# Designing a nanobody against Desulfurella MoaD

The target is the molybdenum cofactor biosynthesis protein MoaD from Desulfurella.

Target sequence: MIIRFYSTLREKVGKSVEINKDQVDIKSLIELLGIKDYIVDNNNLVIGTMILVNGKNILHINGLGTIVKNNDSVDFFPPAAGG

Starting nanobody, numbered sequentially along the chain: EVQLVESGGGLVQAGGFLRLSCELRGSISSSYMTAWFRQAPGKEREFVAGMLDATITEEFVKGRFTISRDNAKSTVYLQMSSLKPEDTAIYFCARGKNYLELATGDPSVYWGRGTQVTVSS

Folding the sequences together gives this model.
Amino acid sequence: MIIRFYSTLREKVGKSVEINKDQVDIKSLIELLGIKDYIVDNNNLVIGTMILVNGKNILHINGLGTIVKNNDSVDFFPPAAGG
Amino acid sequence: EVQLVESGGGLVQAGGFLRLSCELRGSISSSYMTAWFRQAPGKEREFVAGMLDATITEEFVKGRFTISRDNAKSTVYLQMSSLKPEDTAIYFCARGKNYLELATGDPSVYWGRGTQVTVSS
């Protein structure tokens, strides 16, 4: 799966990485990447966070439980900088 | 206590291959990711590939470098193929809790001493 990072995440962890795994849910992917503190608060997405799987917002799939397969792409958009 | 020992570097012609090894000596509790970084002269150290229960690979080595492990030997490998002169660098093994800590060089990351890879044209 190809993982792309945007805005402030891109500055921290780079533009993109490839992850080789048959499948993983978004919650576990966030923990593997170590980005939880930027985009999750109390088991919910921080307001303004957008996560796309193959261009589709995970809130319209299964939220943090959305399954990502090895041939999928994931885009992480953190909240816009406040101010 | 914790040591990461790299080996397998050397001089190779373009198009060639090398396998780097990173042996863990000592113990690190639980779920640490093992990663390979490289640093070319005059450049910053950059993440190449990492492994925990999945593999993470940077785009610039996609399809050319493969990370794998042998838990019985406490060793992680970087198999490099289709080597190019721009792959010339000191390659470092590192261990950290997750991708972010490794990518940002958090002080808690354990580093090896590095092994030189030189790719001639």
């Amino acid at each position: 799966m190809i993982i792309r990072f945007y805005s402030t995440l891109r500055e921290k962890v780079g533009k993109s990485v490839e992850i080789n795994k048959d499948q993983v849910d978004i919650k576990s992917l966030i923990e593997l990447l170590g980005i939880k503190d930027y985009i999750v608060d109390n088991n919910n997405l921080v307001i303004g966070t957008m996560i796309l799987v193959n261009g589709k917002n995970i809130l319209h799939i299964n939220g943090l439980g959305t399954i990502v397969k090895n041939n999928d792409s994931v885009d992480f958009f953190p909240p816009a900088a406040g101010g | 206590e914790v040591q990461l020992v790299e080996s397998g570097g050397g001089l190779v012609q373009a198009g060639g291959f090398l396998r780097l090894s990173c042996e863990l000596r000592g113990s690190i509790s639980s779920s640490y990711m093992t990663a390979w970084f490289r640093q070319a002269p005059g450049k910053e150290r950059e993440f190449v590939a990492g492994m925990l229960d999945a593999t993470i690979t940077e785009e610039f080595v996609k399809g050319r470098f493969t990370i794998s492990r042998d838990n019985a030997k406490s060793t992680v490998y970087l198999q490099m193929s289709s080597l190019k002169p721009e792959d010339t660098a000191i390659y470092f093994c590192a261990r950290g809790k997750n991708y972010l800590e490794l990518a940002t060089g958090d002080p808690s990351v354990y580093w090896g001493r590095g092994t030189q890879v030189t790719v001639s044209s």

All structures and effects here are computed rather than measured, with each outcome drawn from a comparison of predicted interfaces.

Candidate 1. The D53L variant is predicted to bind the target worse than the starting design. In the binder's CDR2, D53 forms a backbone hydrogen bond to target K21. Leucine removes a negative charge near that lysine, which may be the cost, although the variant's placement is too uncertain to show it.

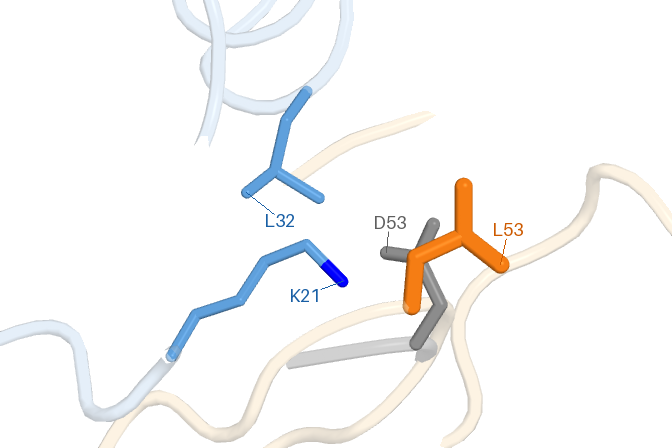
D53L is shown with target K21 and L32, with the old side chain in gray, the new one in orange and target residues in blue. Throughout, dashed lines are the polar contacts of just the one model drawn; the text follows the consensus of the predictions, so the two can differ.

Candidate 2. The M33I variant is computed to bind about as strongly as the starting design. This CDR1 position rests against target L32 whether it holds methionine or isoleucine. Either hydrophobic side chain appears adequate here, and with no gain the change is set aside.

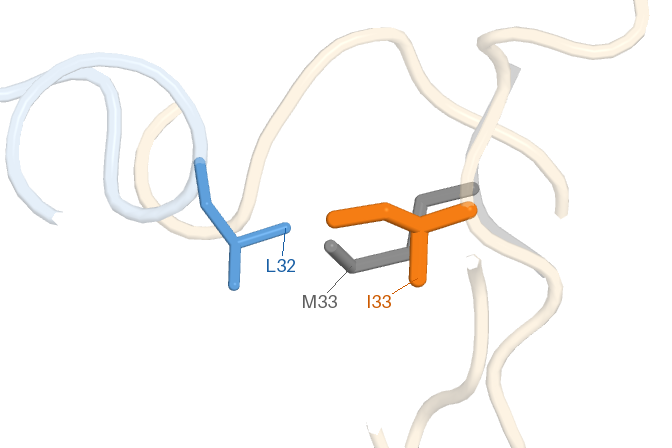
M33I is shown beside target L32.

Candidate 3. Carrying T57S+Y99E, the binder is expected to attach far less firmly, and the model cannot place it reliably. In the starting design, binder T57 pairs backbone to backbone with target E18. Y99, in CDR3, lies against target V13, V17 and L33 and hydrogen-bonds to the backbones of V13 and L32. A charged glutamate plausibly suits this hydrophobic patch poorly, though the serine may share the blame.

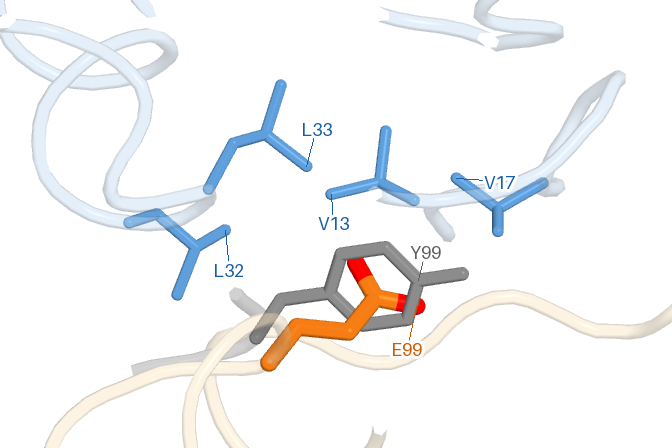
Y99E is overlaid on the earlier design's pose, with target V13, V17, L32 and L33.

Candidate 4. For N98V, the prediction is weaker binding. The binder's N98, in CDR3, sits against G34, a loop residue of the target. Because glycine has no side chain, this is a close approach to the backbone, where a branched valine may fit less well than asparagine. No dependable pose is available to test that idea.

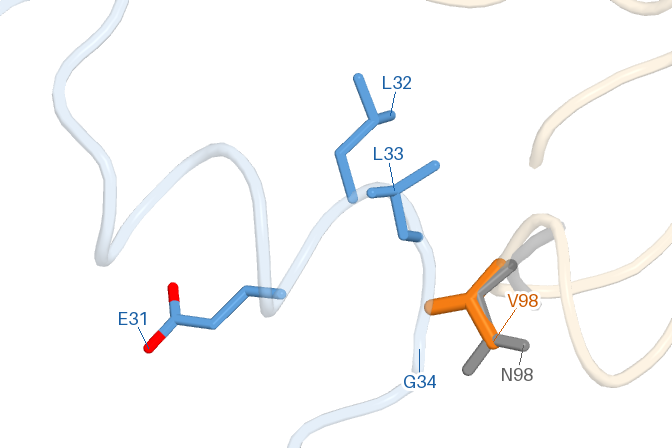
N98V is shown with target E31, L32, L33 and G34.

Candidate 5. The L100I variant is predicted to bind less strongly. The binder's L100 nestles against target V13, G34 and Y38, while its backbone hydrogen-bonds to that of target L33. Isoleucine is just as large and similarly hydrophobic but branches nearer the backbone. Its contacts are uncertain, yet the loss suggests that shape matters at this site.

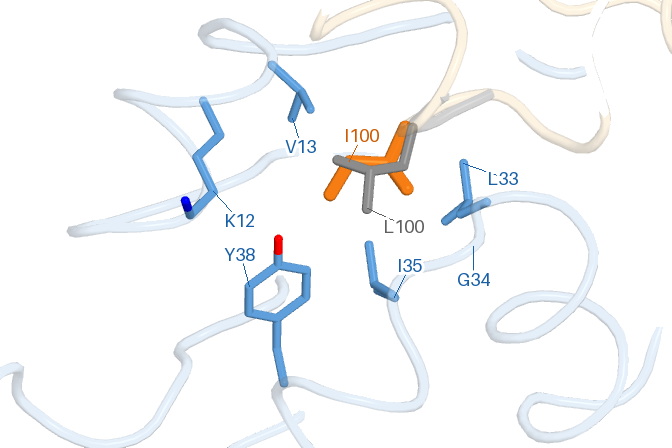
L100I is shown among target K12, V13, L33, G34, I35 and Y38.

Candidate 6. With E59S+Y99T, the binder is predicted to hold the target far less firmly, and it finds no well-defined position. Binder E59 only grazes target I2 and S16, whereas Y99 covers the patch formed by target V13, V17 and L33. A short, polar threonine would leave much of that patch bare. This is the likelier cause, but the two changes are not separated.

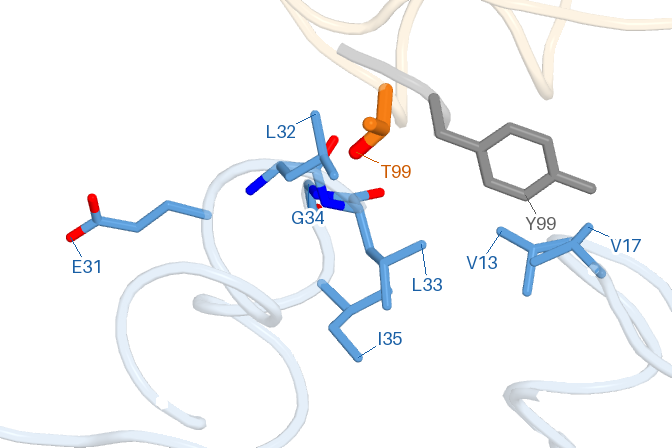
Y99T is superimposed on the earlier design's pose, near target V13, V17, L32 and L33.

Candidate 7. The A54L+I56V variant is modelled as a poorer binder than the starting design. Both positions are in CDR2, where A54 touches target K21 and I56 fits against target V17, I19 and L32. Valine is one carbon smaller than isoleucine and could loosen that hydrophobic fit. With two changes and no trustworthy pose, however, the loss cannot be assigned to either.

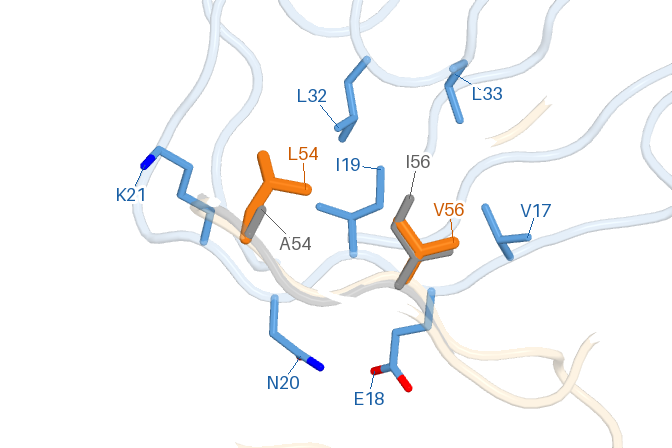
I56V and A54L are shown with target residues V17 through K21, L32 and L33.

Candidate 8. The Y99M variant is computed to bind less strongly, and its position on the target is uncertain. Methionine keeps the binder's side chain hydrophobic beside target V13, V17 and L33, but it is flexible and lacks the hydroxyl that tyrosine can offer to the V13 backbone. Hydrophobic character alone is apparently not enough. The starting design remains the best design so far.

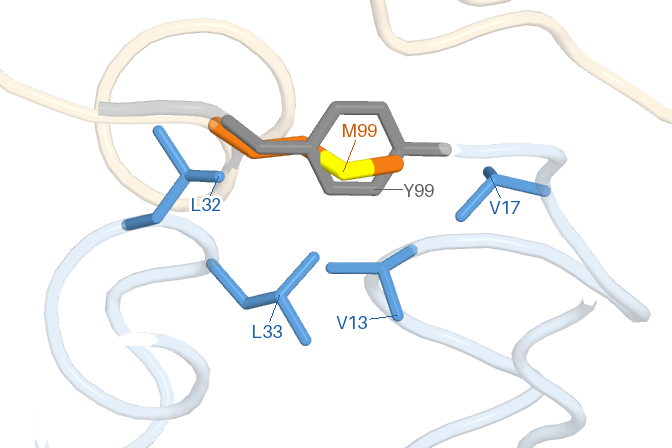
Y99M is shown with target V13, V17, L32 and L33.

Candidate 9. Carrying A54P+Y99R, the binder is expected to attach far less firmly, with no reliable pose. Proline replaces the alanine that touches target K21 and constrains the CDR2 backbone. Arginine brings a charge to the nonpolar site formed by target V13, V17 and L33. Either could be harmful, but every pair that puts a polar or charged residue at binder position 99 has fared very poorly.

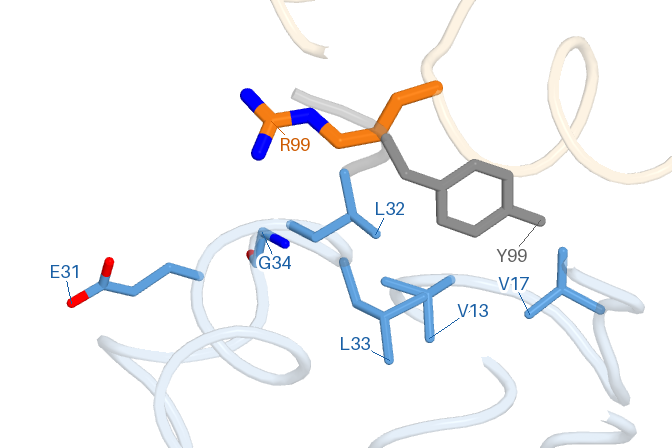
Y99R is shown near target V13, V17 and residues E31 through G34.

Candidate 10. The E58A+Y99L variant is predicted to bind better and becomes the best design so far. Binder E58 only brushes target S16 and V17, and alanine makes no lasting contact. L99 gives up tyrosine's hydrogen bond to target V13 but keeps the backbone bond to L32 and still leans on L33. Elsewhere, binder F47 reaches target V17, and binder D53 loses its bond to K21. Leucine's compact shape may suit the patch, or removing the glutamate may help; the contacts do not settle which.

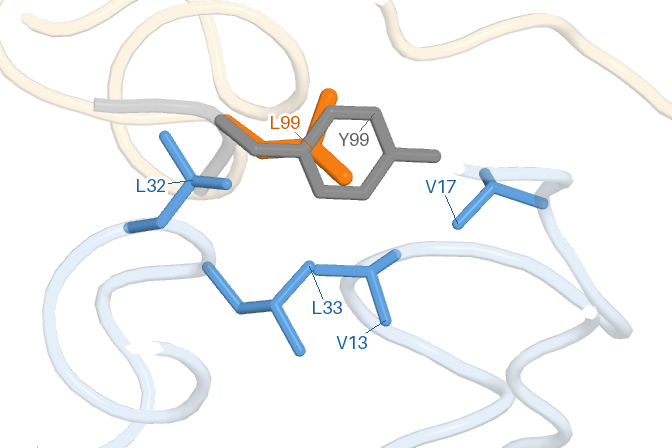
Y99L is shown with target V13, V17, L32 and L33.

Candidate 11. The T57Y variant is predicted to bind more strongly than the best design so far, and the change is kept. Tyrosine preserves the backbone hydrogen bond between binder position 57 and E18, which lies in a strand of the target. Both threonine and tyrosine are comfortable in strands, and no new contact appears, so the gain is unexplained.

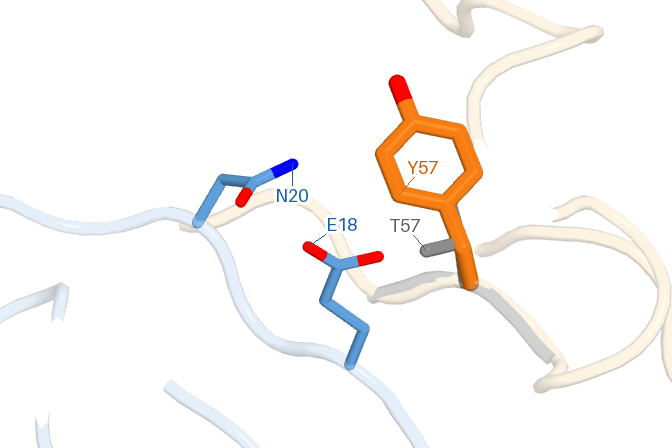
T57Y is shown beside target E18 and N20.

Candidate 12. With A103M added, the binder is expected to attach more firmly, so this change is also carried forward. Alanine at this CDR3 position scarcely reaches K12 and V13 on a target helix, whereas the longer methionine settles against V13. The added hydrophobic contact plausibly accounts for the gain, even though binder F47 no longer touches target V17.

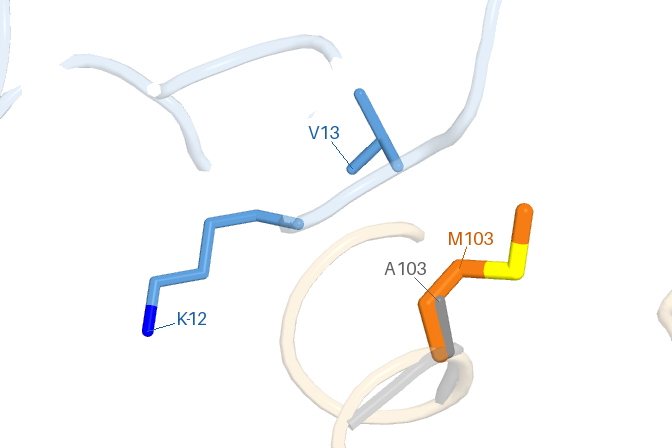
A103M is shown beside target K12 and V13.

Candidate 13. For N98Y, the prediction is much weaker binding than for the best design so far. The tyrosine keeps contact with target G34 and adds E31, and binder T55 gains a hydrogen bond to target N20. However, binder L52 comes away from target L32, and binder L100 from target V13. The ring may shift the binder enough to spoil its hydrophobic packing, so neither valine nor tyrosine improves on asparagine.

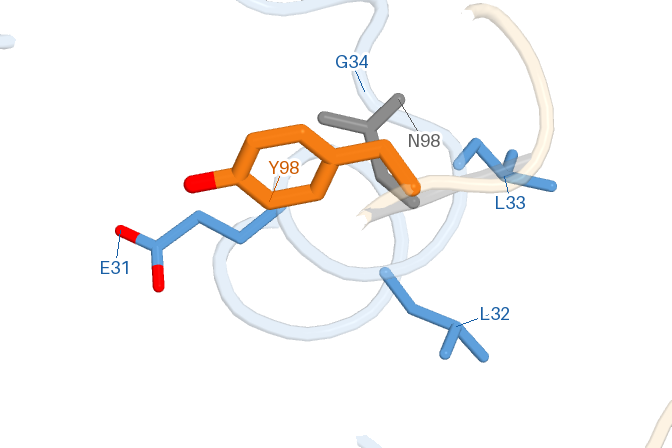
N98Y is shown with target E31, L32, L33 and G34.

Candidate 14. The I56N variant is computed to bind far less strongly, and the model cannot settle on a pose. The binder's isoleucine lies among target V17, I19 and L32. Asparagine is of similar size, but its amide would find few hydrogen-bonding partners among these side chains. This single change is good evidence that the site favors a hydrophobic residue.

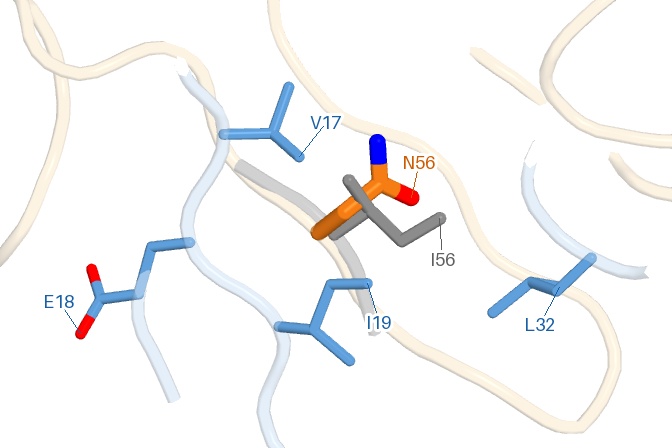
I56N is overlaid on the earlier design's pose, with target V17, E18, I19 and L32.

Candidate 15. Carrying M33I+A54L, the binder is predicted to attach more firmly, making this the best design so far. Binder I33 touches target L32 as methionine did, while L54 extends beyond alanine's contact with target K21 to reach I19 and L32. Binder T55 gains a hydrogen bond to target N20, and binder L52 leaves L32. Since M33I alone made little difference, A54L is the likelier source of the gain, though it is never tested alone. The loss in candidate 7 may therefore reflect I56V or the different background.

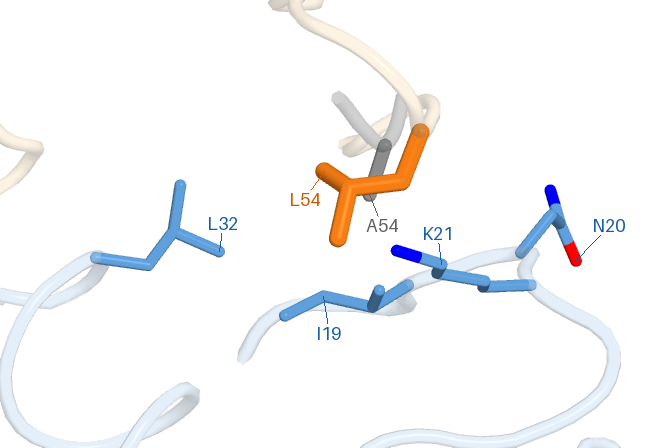
A54L is shown with target I19, N20, K21 and L32.

Candidate 16. The Y57R variant is modelled as a far poorer binder. Arginine retains the backbone bond to target E18, lies against that residue and forms a salt bridge with it, but binder T55 loses the hydrogen bond it had gained to target N20. An exposed salt bridge often repays little of the cost of shedding water, though these contacts do not fully explain so large a drop. Tyrosine stays.

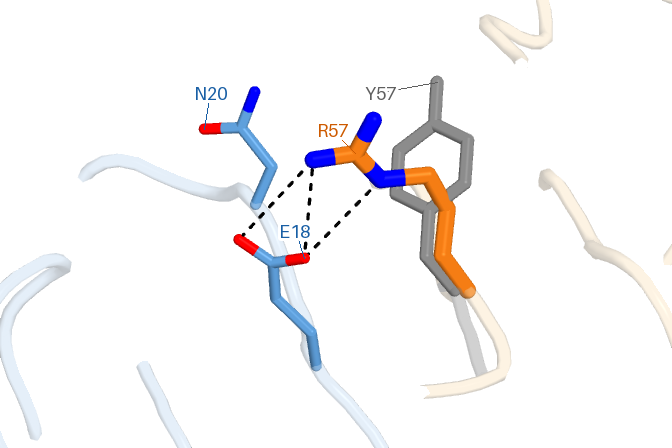
Y57R is shown beside target E18 and N20.

Candidate 17. The L54A+L99Y variant, which restores two starting residues, is predicted to bind less strongly. Binder L99 by now touches target V17 and L33; tyrosine adds F5 and V13 and recovers the hydrogen bond to the V13 backbone. Alanine at binder position 54 keeps only target K21, losing I19 and L32, and the extra bond from binder T55 to target N20 disappears. The richer contacts at 99 do not rescue the pair, and both leucines are retained.

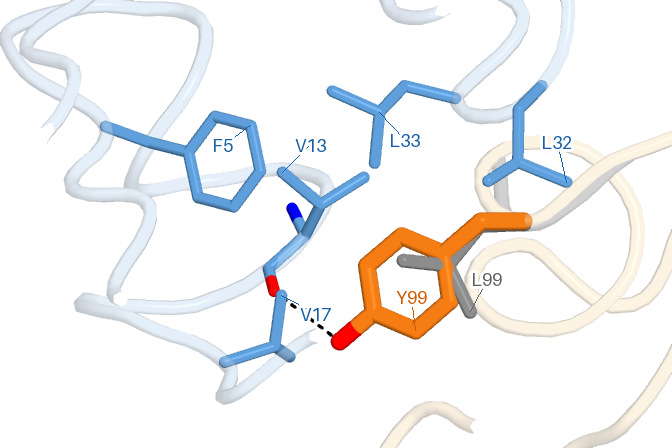
L99Y is shown with target F5, V13, V17, L32 and L33.

Candidate 18. With T55R+I56F, the binder is expected to attach far less firmly. Arginine keeps the backbone pairing with target N20 but loses threonine's additional hydrogen bond to it. Binder I56 at this stage contacts target V17 and I19, whereas phenylalanine contacts I19 and L32. The ring may be too bulky to sit as isoleucine does, though either change could drive the loss.

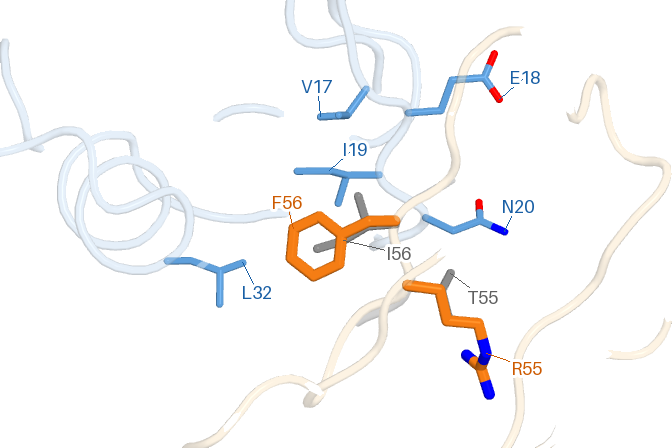
I56F and T55R are shown with target V17, E18, I19, N20 and L32.

Candidate 19. For I33W+L100V, the prediction is much weaker binding, with no credible placement on the target. Tryptophan adds considerable bulk where binder I33 meets target L32. Valine shortens the side chain with which binder L100 spans target K12, V13, G34 and Y38, and it branches near the backbone like the isoleucine of candidate 5. Both may contribute, and neither is kept.

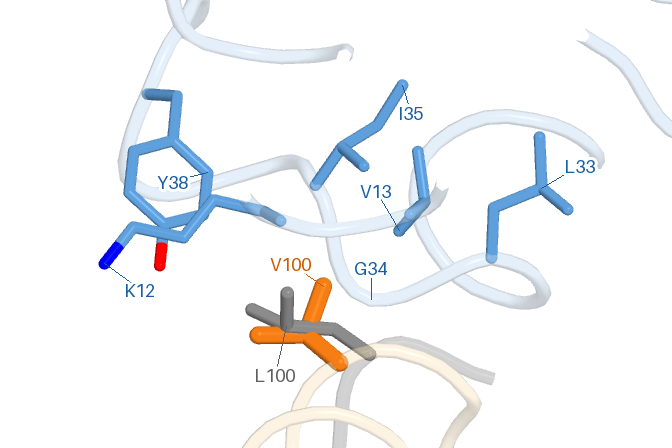
L100V is shown among target K12, V13, L33, G34, I35 and Y38.

The best design overall is candidate 15, which carries M33I+A54L+T57Y+E58A+Y99L+A103M. It is predicted to bind far better than the starting design, and its interface is modelled with confidence.

Final sequence: EVQLVESGGGLVQAGGFLRLSCELRGSISSSYITAWFRQAPGKEREFVAGMLDLTIYAEFVKGRFTISRDNAKSTVYLQMSSLKPEDTAIYFCARGKNLLELMTGDPSVYWGRGTQVTVSS

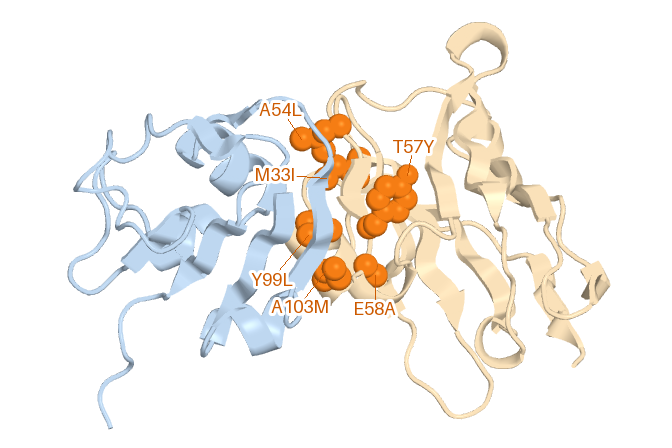
The final complex is shown with the target in pale blue, the binder in pale orange and the side chains that differ from the start as orange spheres.

The predictions favor a binder that combines backbone pairing with closely fitted hydrophobic side chains. In CDR2, T55 and Y57 pair with the target strand at N20 and E18, while L54 and I56 together cover target V17, I19, K21 and L32. A medium-sized hydrophobic residue at binder position 33 also meets L32. Polar residues flank this region in the final model, where binder D53 forms a salt bridge with target K21 and binder E59 hydrogen-bonds to target S16.

In CDR3, the predictions favor leucines at 99 and 100, whose backbones bond to target L32 and L33 and whose side chains cover the surface from V17 to Y38. Tyrosine is a workable alternative at 99. Methionine at 103 adds contact with target V13, and asparagine at 98 is preferred beside target G34.

The predictions disfavor asparagine at binder position 56, leucine at 53, arginine at 57, valine or tyrosine at 98, methionine at 99 and side chains that branch near the backbone at 100. Paired changes also argue, less directly, against polar or charged residues at 99 and large rings at 33 or 56. Above all, the predictions favor fit over added contacts, since a new salt bridge or a larger ring can accompany a weaker predicted interface.